# Tuning a minibinder against a YcfA family protein

The target is a YcfA family protein from Dyadobacter, possibly a single domain of it: MTQIKKLLAWFHSKPKDLVWRELILILKFYGYEELPPGKTGGSRIKFADHEKRIISLHKPHPTPIVKSYVIDQIITTLKENGKIKND

The starting design is a 72-residue minibinder: SELARFVKLLFEIVIHRTKSPEEKRRIKALAKDPRFVKLLMRRVEEAAKKPLTFSELIKLFRKWVEEEINSQ

In silico complex, binder last:
Amino acid sequence: MTQIKKLLAWFHSKPKDLVWRELILILKFYGYEELPPGKTGGSRIKFADHEKRIISLHKPHPTPIVKSYVIDQIITTLKENGKIKND
Amino acid sequence: SELARFVKLLFEIVIHRTKSPEEKRRIKALAKDPRFVKLLMRRVEEAAKKPLTFSELIKLFRKWVEEEINSQ
Repeated sequence: MTQIKKLLAWFHSKPKDLVWRELILILKFYGYEELPPGKTGGSRIKFADHEKRIISLHKPHPTPIVKSYVIDQIITTLKENGKIKND
Repeated sequence: SELARFVKLLFEIVIHRTKSPEEKRRIKALAKDPRFVKLLMRRVEEAAKKPLTFSELIKLFRKWVEEEINSQ
């Protein structure tokens, strides 16, 4: 088990001050790229990994702060997709 | 290396959290300095031996970057 994967698992501490841009950087670290927006102008922003698995999120409003339940959902997805260790 | 990629992530977060364009430019320059990057890789690796939250690690990393800027 690498120390880096352990450090990123501390993401479970659910930082109160994580903002949208930083979440994008973390998703990119795990191999997710932002997909182009849909033609109909939906508010969801989609990210895909190299296996075309999707994470679909709402950009936070009115502040850029990512809510803790969103972090929980992302952690669950990252575990399911083998990006972080299941504990 | 995975550690180098992680340090790059930490730089990007600190840059985003910095309001001053002048300070951003200085941090970006430090992120390209291989001697400083190697120093930070060592410090992150040592810090990871202790029970830290991600927020605490960001705070330490920011402190180390600020110390380097102030020493120049």

The site on the target combines helical residues, including Leu7, Trp10, Ser13, Arg21, Glu22, Leu25, Ile26 and Phe29, with loop residues such as Pro15, Asp17 and Leu18. The binder faces it mainly with helix 1, the start of helix 4 and the loop preceding that helix.

Every structure and binding effect here is computed rather than measured. Each variant is built on and compared with the reference, the best design so far, initially the starting design.

## 1. Position 52

Problem: What happens when binder leucine 52, in the loop before helix 4, is changed to isoleucine?

Solution: The mutation is predicted to be harmless, with no gain either. Leu52 only grazes target Trp10, and Ile52 makes no lasting contact, so little seems to be at stake. Leucine stays.

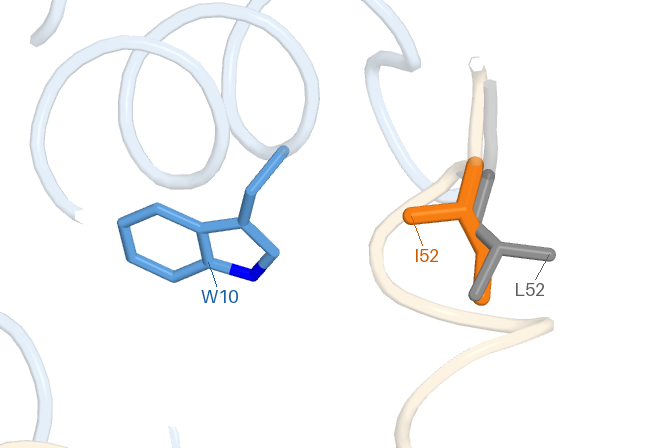
Leucine 52 to isoleucine beside target Trp10, with the old side chain gray, the new one orange and target residues blue. Here and below, any dashes link polar atoms that lie close in one sampled model; the text follows the consensus of the predictions, so the two can differ.

## 2. Position 5

Problem: How does mutating arginine 5 to histidine, in binder helix 1, affect binding?

Solution: Predicted affinity is lower. Arg5 lies against target Phe29 and hydrogen bonds to its backbone, whereas the variant cannot be placed reliably on the target. Histidine may be too short to do both jobs. Arginine stays.

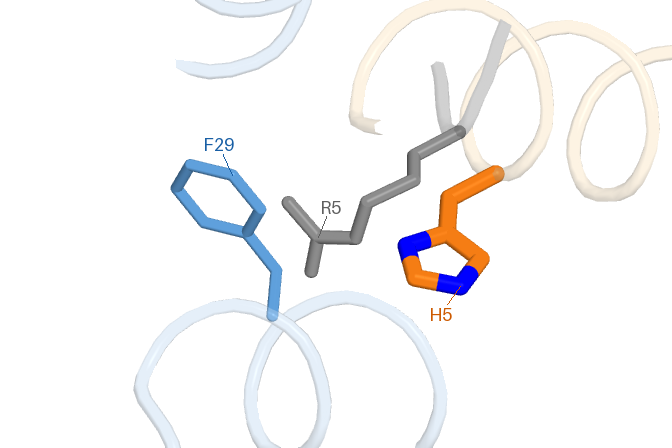
Arginine 5 to histidine, with target Phe29.

## 3. Position 5

Problem: What about arginine 5 to methionine?

Solution: Computed binding goes down, and the binding mode is uncertain. Methionine is long and flexible, but its side chain cannot donate a hydrogen bond to the backbone of target Phe29, which may explain the loss. The reference stands.

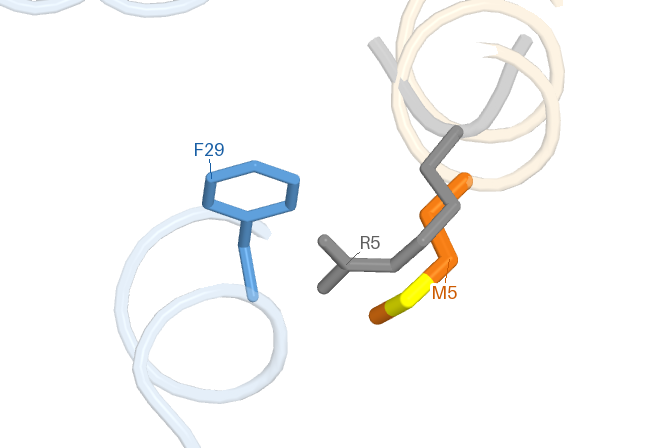
Arginine 5 to methionine, with target Phe29.

## 4. Position 53

Problem: What follows from threonine 53 to methionine, in the binder loop?

Solution: This variant scores below the reference. Thr53 rests on target Ser13, while the methionine variant has no dependable modelled pose. A longer side chain may fit poorly here, so threonine remains.

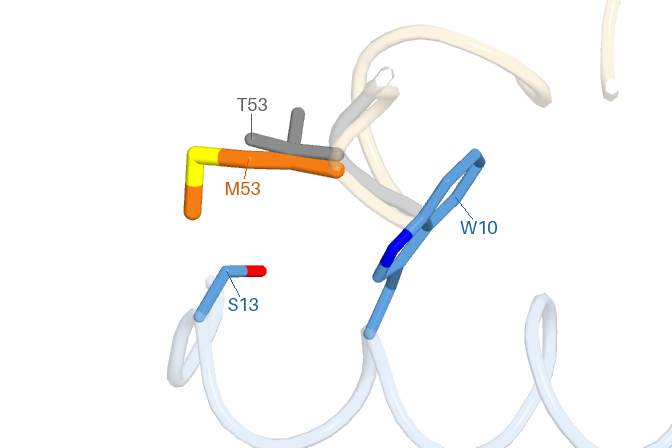
Threonine 53 to methionine, with the variant laid onto the earlier pose beside target Trp10 and Ser13.

## 5. Position 6

Problem: How does the binder respond to phenylalanine 6 to arginine, in helix 1?

Solution: The mutation is expected to reduce affinity. Phe6 nestles against target Leu7 and Phe29, and with arginine the model finds no convincing arrangement. Putting a charge into this hydrophobic patch is probably costly. Phenylalanine stays.

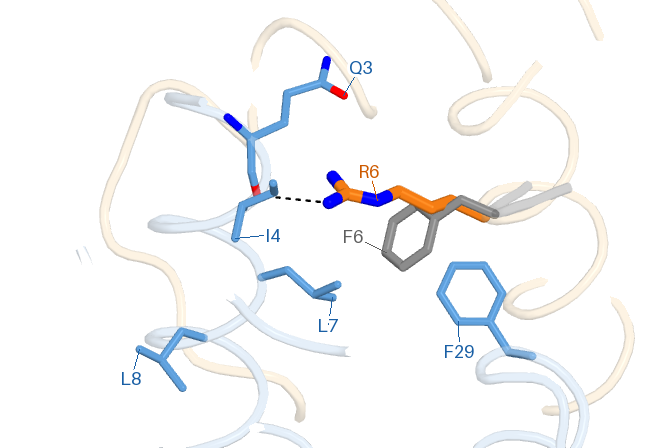
Phenylalanine 6 to arginine, with target Gln3, Ile4, Leu7, Leu8 and Phe29.

## 6. Position 5

Problem: What is the effect of arginine 5 to tryptophan?

Solution: It is predicted to be harmful, and the pose is again uncertain. Tryptophan can donate a hydrogen bond, but from a rigid, bulky ring. All three replacements suggest that target Phe29 favors arginine's combination of reach, flexibility and hydrogen bonding. Arg5 is retained.

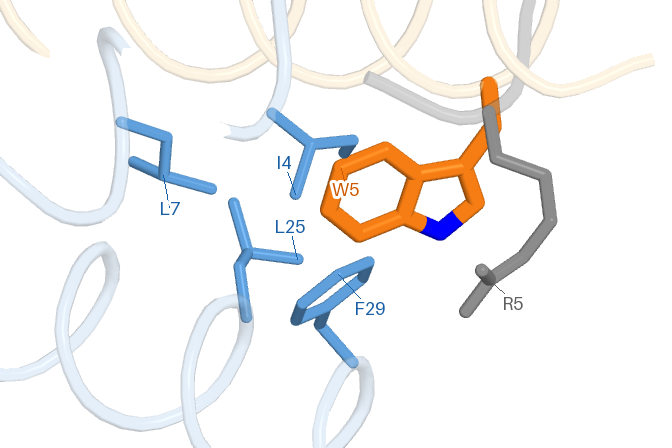
Arginine 5 to tryptophan, with target Ile4, Leu7, Leu25 and Phe29.

## 7. Position 54

Problem: What does phenylalanine 54 to tyrosine, in binder helix 4, do?

Solution: Computed binding goes up. Phe54 leans on target Trp10. Tyr54 keeps that contact, also meets Pro15 and Leu18, and hydrogen bonds to Glu22. Elsewhere, binder Val44 gains contact with target Leu7. The added hydroxyl likely suits a hydrophobic pocket with an acid at its edge. This variant becomes the reference.

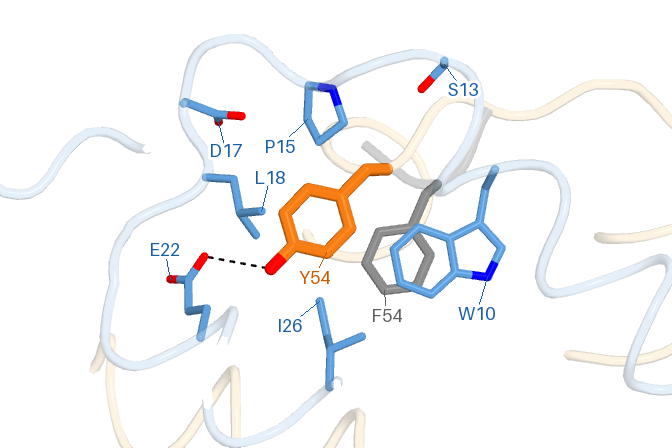
Phenylalanine 54 to tyrosine, with target residues including Trp10, Pro15, Leu18 and Glu22.

## 8. Position 57

Problem: How does leucine 57 to glycine, also in helix 4, fare?

Solution: Predicted affinity is essentially unchanged. Both residues only brush target Trp10, and binder Leu10 now settles against that ring, perhaps compensating for the missing bulk. Glycine generally destabilizes helices, but no penalty shows here. The mutation is not carried forward.

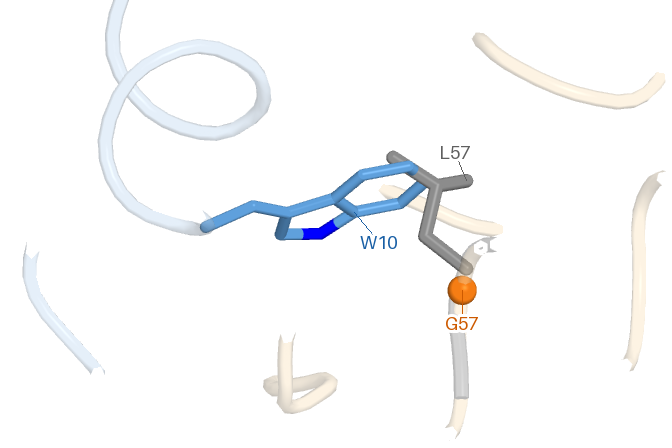
Leucine 57 to glycine, with target Trp10.

## 9. Position 53

Problem: What happens with threonine 53 to asparagine?

Solution: The variant scores about level with the reference. Threonine's contact with target Ser13 gives way to a light touch on Ser13 and Trp10. Asparagine is also small and polar, which may be why it is tolerated. Threonine stays.

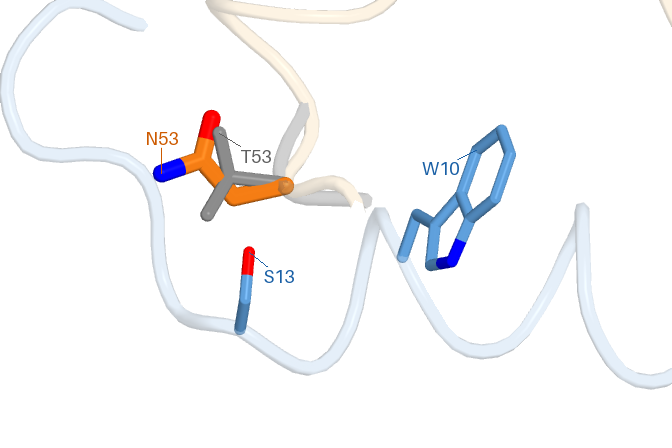
Threonine 53 to asparagine, with target Trp10 and Ser13.

## 10. Position 9

Problem: How does leucine 9 to isoleucine, in binder helix 1, compare?

Solution: Predicted affinity is far lower. Leu9 fits against target Leu25, Ile26 and Phe29, whereas the variant has no trustworthy pose. Isoleucine is equally large but branches nearer the backbone, so shape probably matters as well as hydrophobicity. Leucine stays.

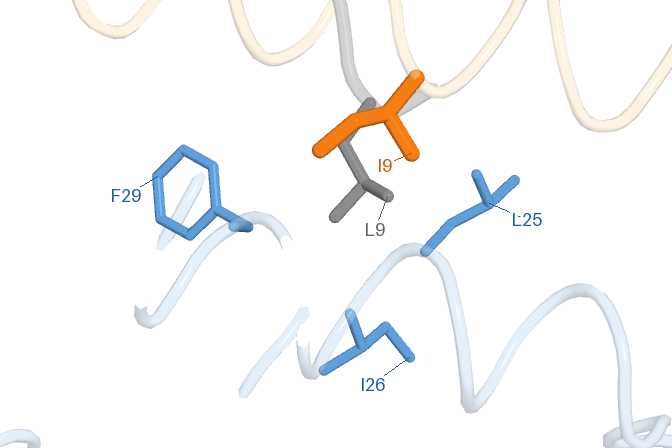
Leucine 9 to isoleucine, with target Leu25, Ile26 and Phe29.

## 11. Position 13

Problem: What results from isoleucine 13 to arginine, in helix 1?

Solution: Computed binding goes down. Ile13 sits against target Glu22, while Arg13 forms salt bridges with Asp17 and Glu22 and a hydrogen bond to the Asp17 backbone. However, the binder shifts. Its Leu3 and Phe6 reach target Gln3 and its Leu9 reaches Arg21, but Arg5 loses its hold on target Phe29 and Phe6 leaves Trp10. These losses apparently outweigh the gains, so isoleucine remains.

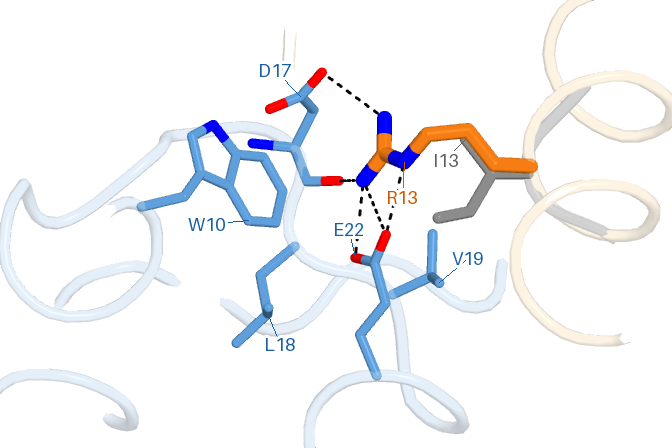
Isoleucine 13 to arginine, with the old binder laid onto the new pose near target Trp10, Asp17, Leu18, Val19 and Glu22.

## 12. Position 48

Problem: What comes of alanine 48 to proline, in the binder loop?

Solution: The mutation is expected to enhance affinity. In the reference, Ala48 touches target Leu7. Pro48 has no persistent target contact, though binder His16 gains one with target Glu22. The contacts do not clearly explain the improvement; proline may stiffen the loop in a useful shape. Pro48 joins Tyr54 in the reference.

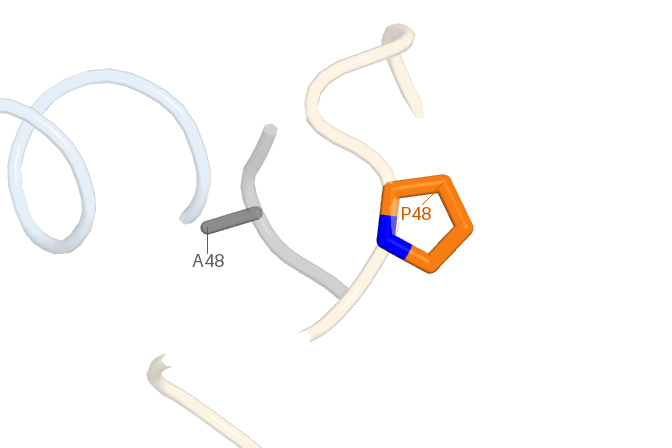
Alanine 48 to proline, with the old binder laid onto the new pose and no target residue near enough to draw.

## 13. Position 16

Problem: What is the effect of histidine 16 to valine, in helix 1?

Solution: It is predicted to be helpful. Both side chains lie against target Arg21 and Glu22, so the contacts alone give no reason. Compact, nonpolar valine may sit better on the hydrocarbon stems of those charged residues. Val16 is carried forward in the new reference.

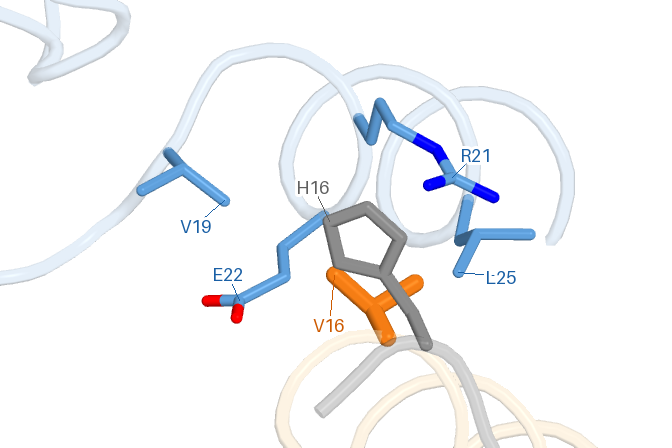
Histidine 16 to valine, with target Val19, Arg21, Glu22 and Leu25.

## 14. Position 55

Problem: How does serine 55 to aspartate, in helix 4, affect binding?

Solution: Computed binding holds roughly steady. Ser55 hydrogen bonds to target Asp17, whereas Asp55 bonds to the backbone of target Lys16. Binder Arg17 loses its salt bridge to Asp17, and the Tyr54 backbone loses a hydrogen bond to target Ser13. The contacts do not show why these losses cost so little. Serine stays.

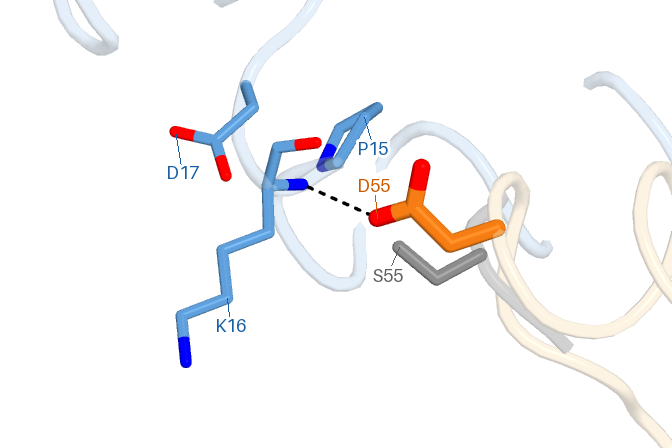
Serine 55 to aspartate, with target Pro15, Lys16 and Asp17.

## 15. Position 53

Problem: What about threonine 53 to tryptophan?

Solution: This variant scores far below the reference. Trp53 still contacts target Ser13, and binder Glu2 and Pro51 gain contacts with target Ile4 and Ala9, respectively, so the contacts do not account for the drop. Taken with methionine and asparagine, it suggests that this position handles large nonpolar side chains poorly. Threonine remains.

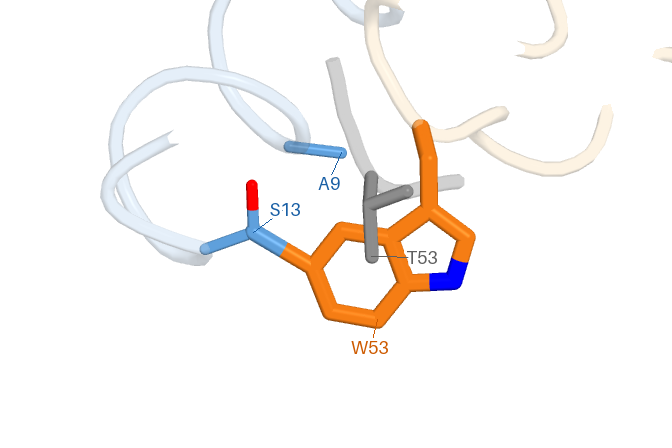
Threonine 53 to tryptophan, with target Ala9 and Ser13.

## 16. Position 54

Problem: What happens on mutating tyrosine 54 to histidine?

Solution: The mutation is expected to reduce affinity sharply. His54 still meets target Trp10, Pro15 and Leu18 and also touches Asp17 and Glu22, but the hydrogen bonds to Glu22 and Ser13 disappear. Binder Thr53 leaves target Ser13, while Glu2 gains contact with target Ile4. Like phenylalanine, histidine probably lacks a donor that reaches Glu22, and its smaller, more polar ring may suit the pocket less well. Tyrosine stays.

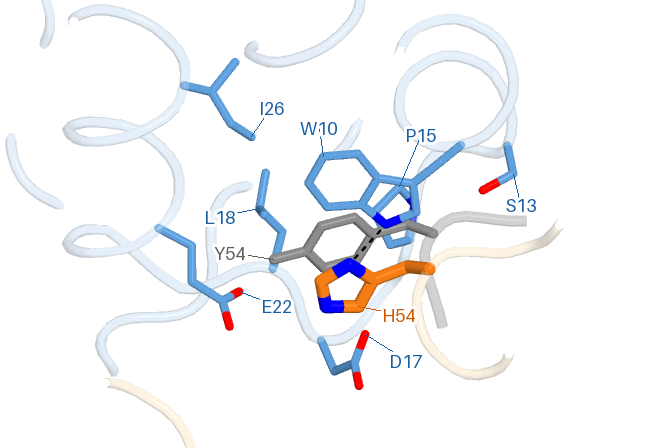
Tyrosine 54 to histidine, with target residues including Trp10, Ser13, Pro15, Asp17, Leu18 and Glu22.

## The final design

The best design is the variant from trial 13, combining phenylalanine 54 to tyrosine, alanine 48 to proline and histidine 16 to valine. It scores far above the starting design, and its interface is predicted with confidence.

Final sequence: SELARFVKLLFEIVIVRTKSPEEKRRIKALAKDPRFVKLLMRRVEEAPKKPLTYSELIKLFRKWVEEEINSQ

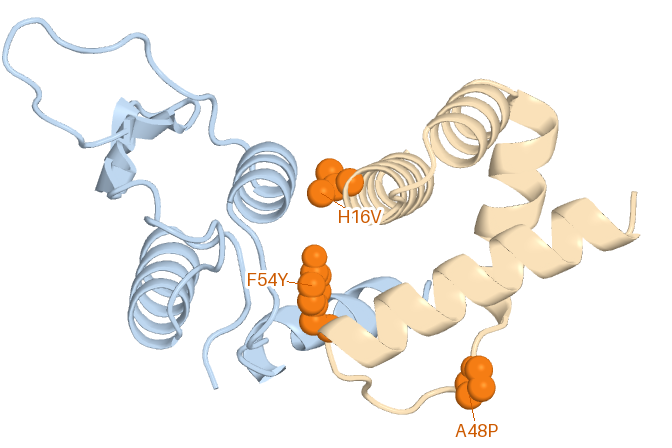
The final complex, with the target pale blue, the binder pale orange and the side chains that differ from the start as orange spheres.

## What this target wants

Along binder helix 1, the predictions favor Arg5 at the backbone of target Phe29, aromatic Phe6 on the patch around Leu7 and Phe29, and Leu9 against Leu25, Ile26 and Phe29. Nonpolar Ile13 and Val16 are preferred near target Glu22. Binder Arg17 pairs with target Asp17 and Glu22, though no variant tests it.

In the loop and helix 4, they favor proline at 48, a small polar residue at 53, and tyrosine at 54 to cover target Trp10, Pro15 and Leu18 while bonding to Glu22. Positions 52, 55 and 57 tolerate the mutations tried.

The predictions argue against replacing Arg5, placing arginine at 6 or 13, isoleucine at 9, bulk at 53 or histidine at 54. Here, added contacts appear to be worth little if they disturb the fit around target Phe29 and Trp10.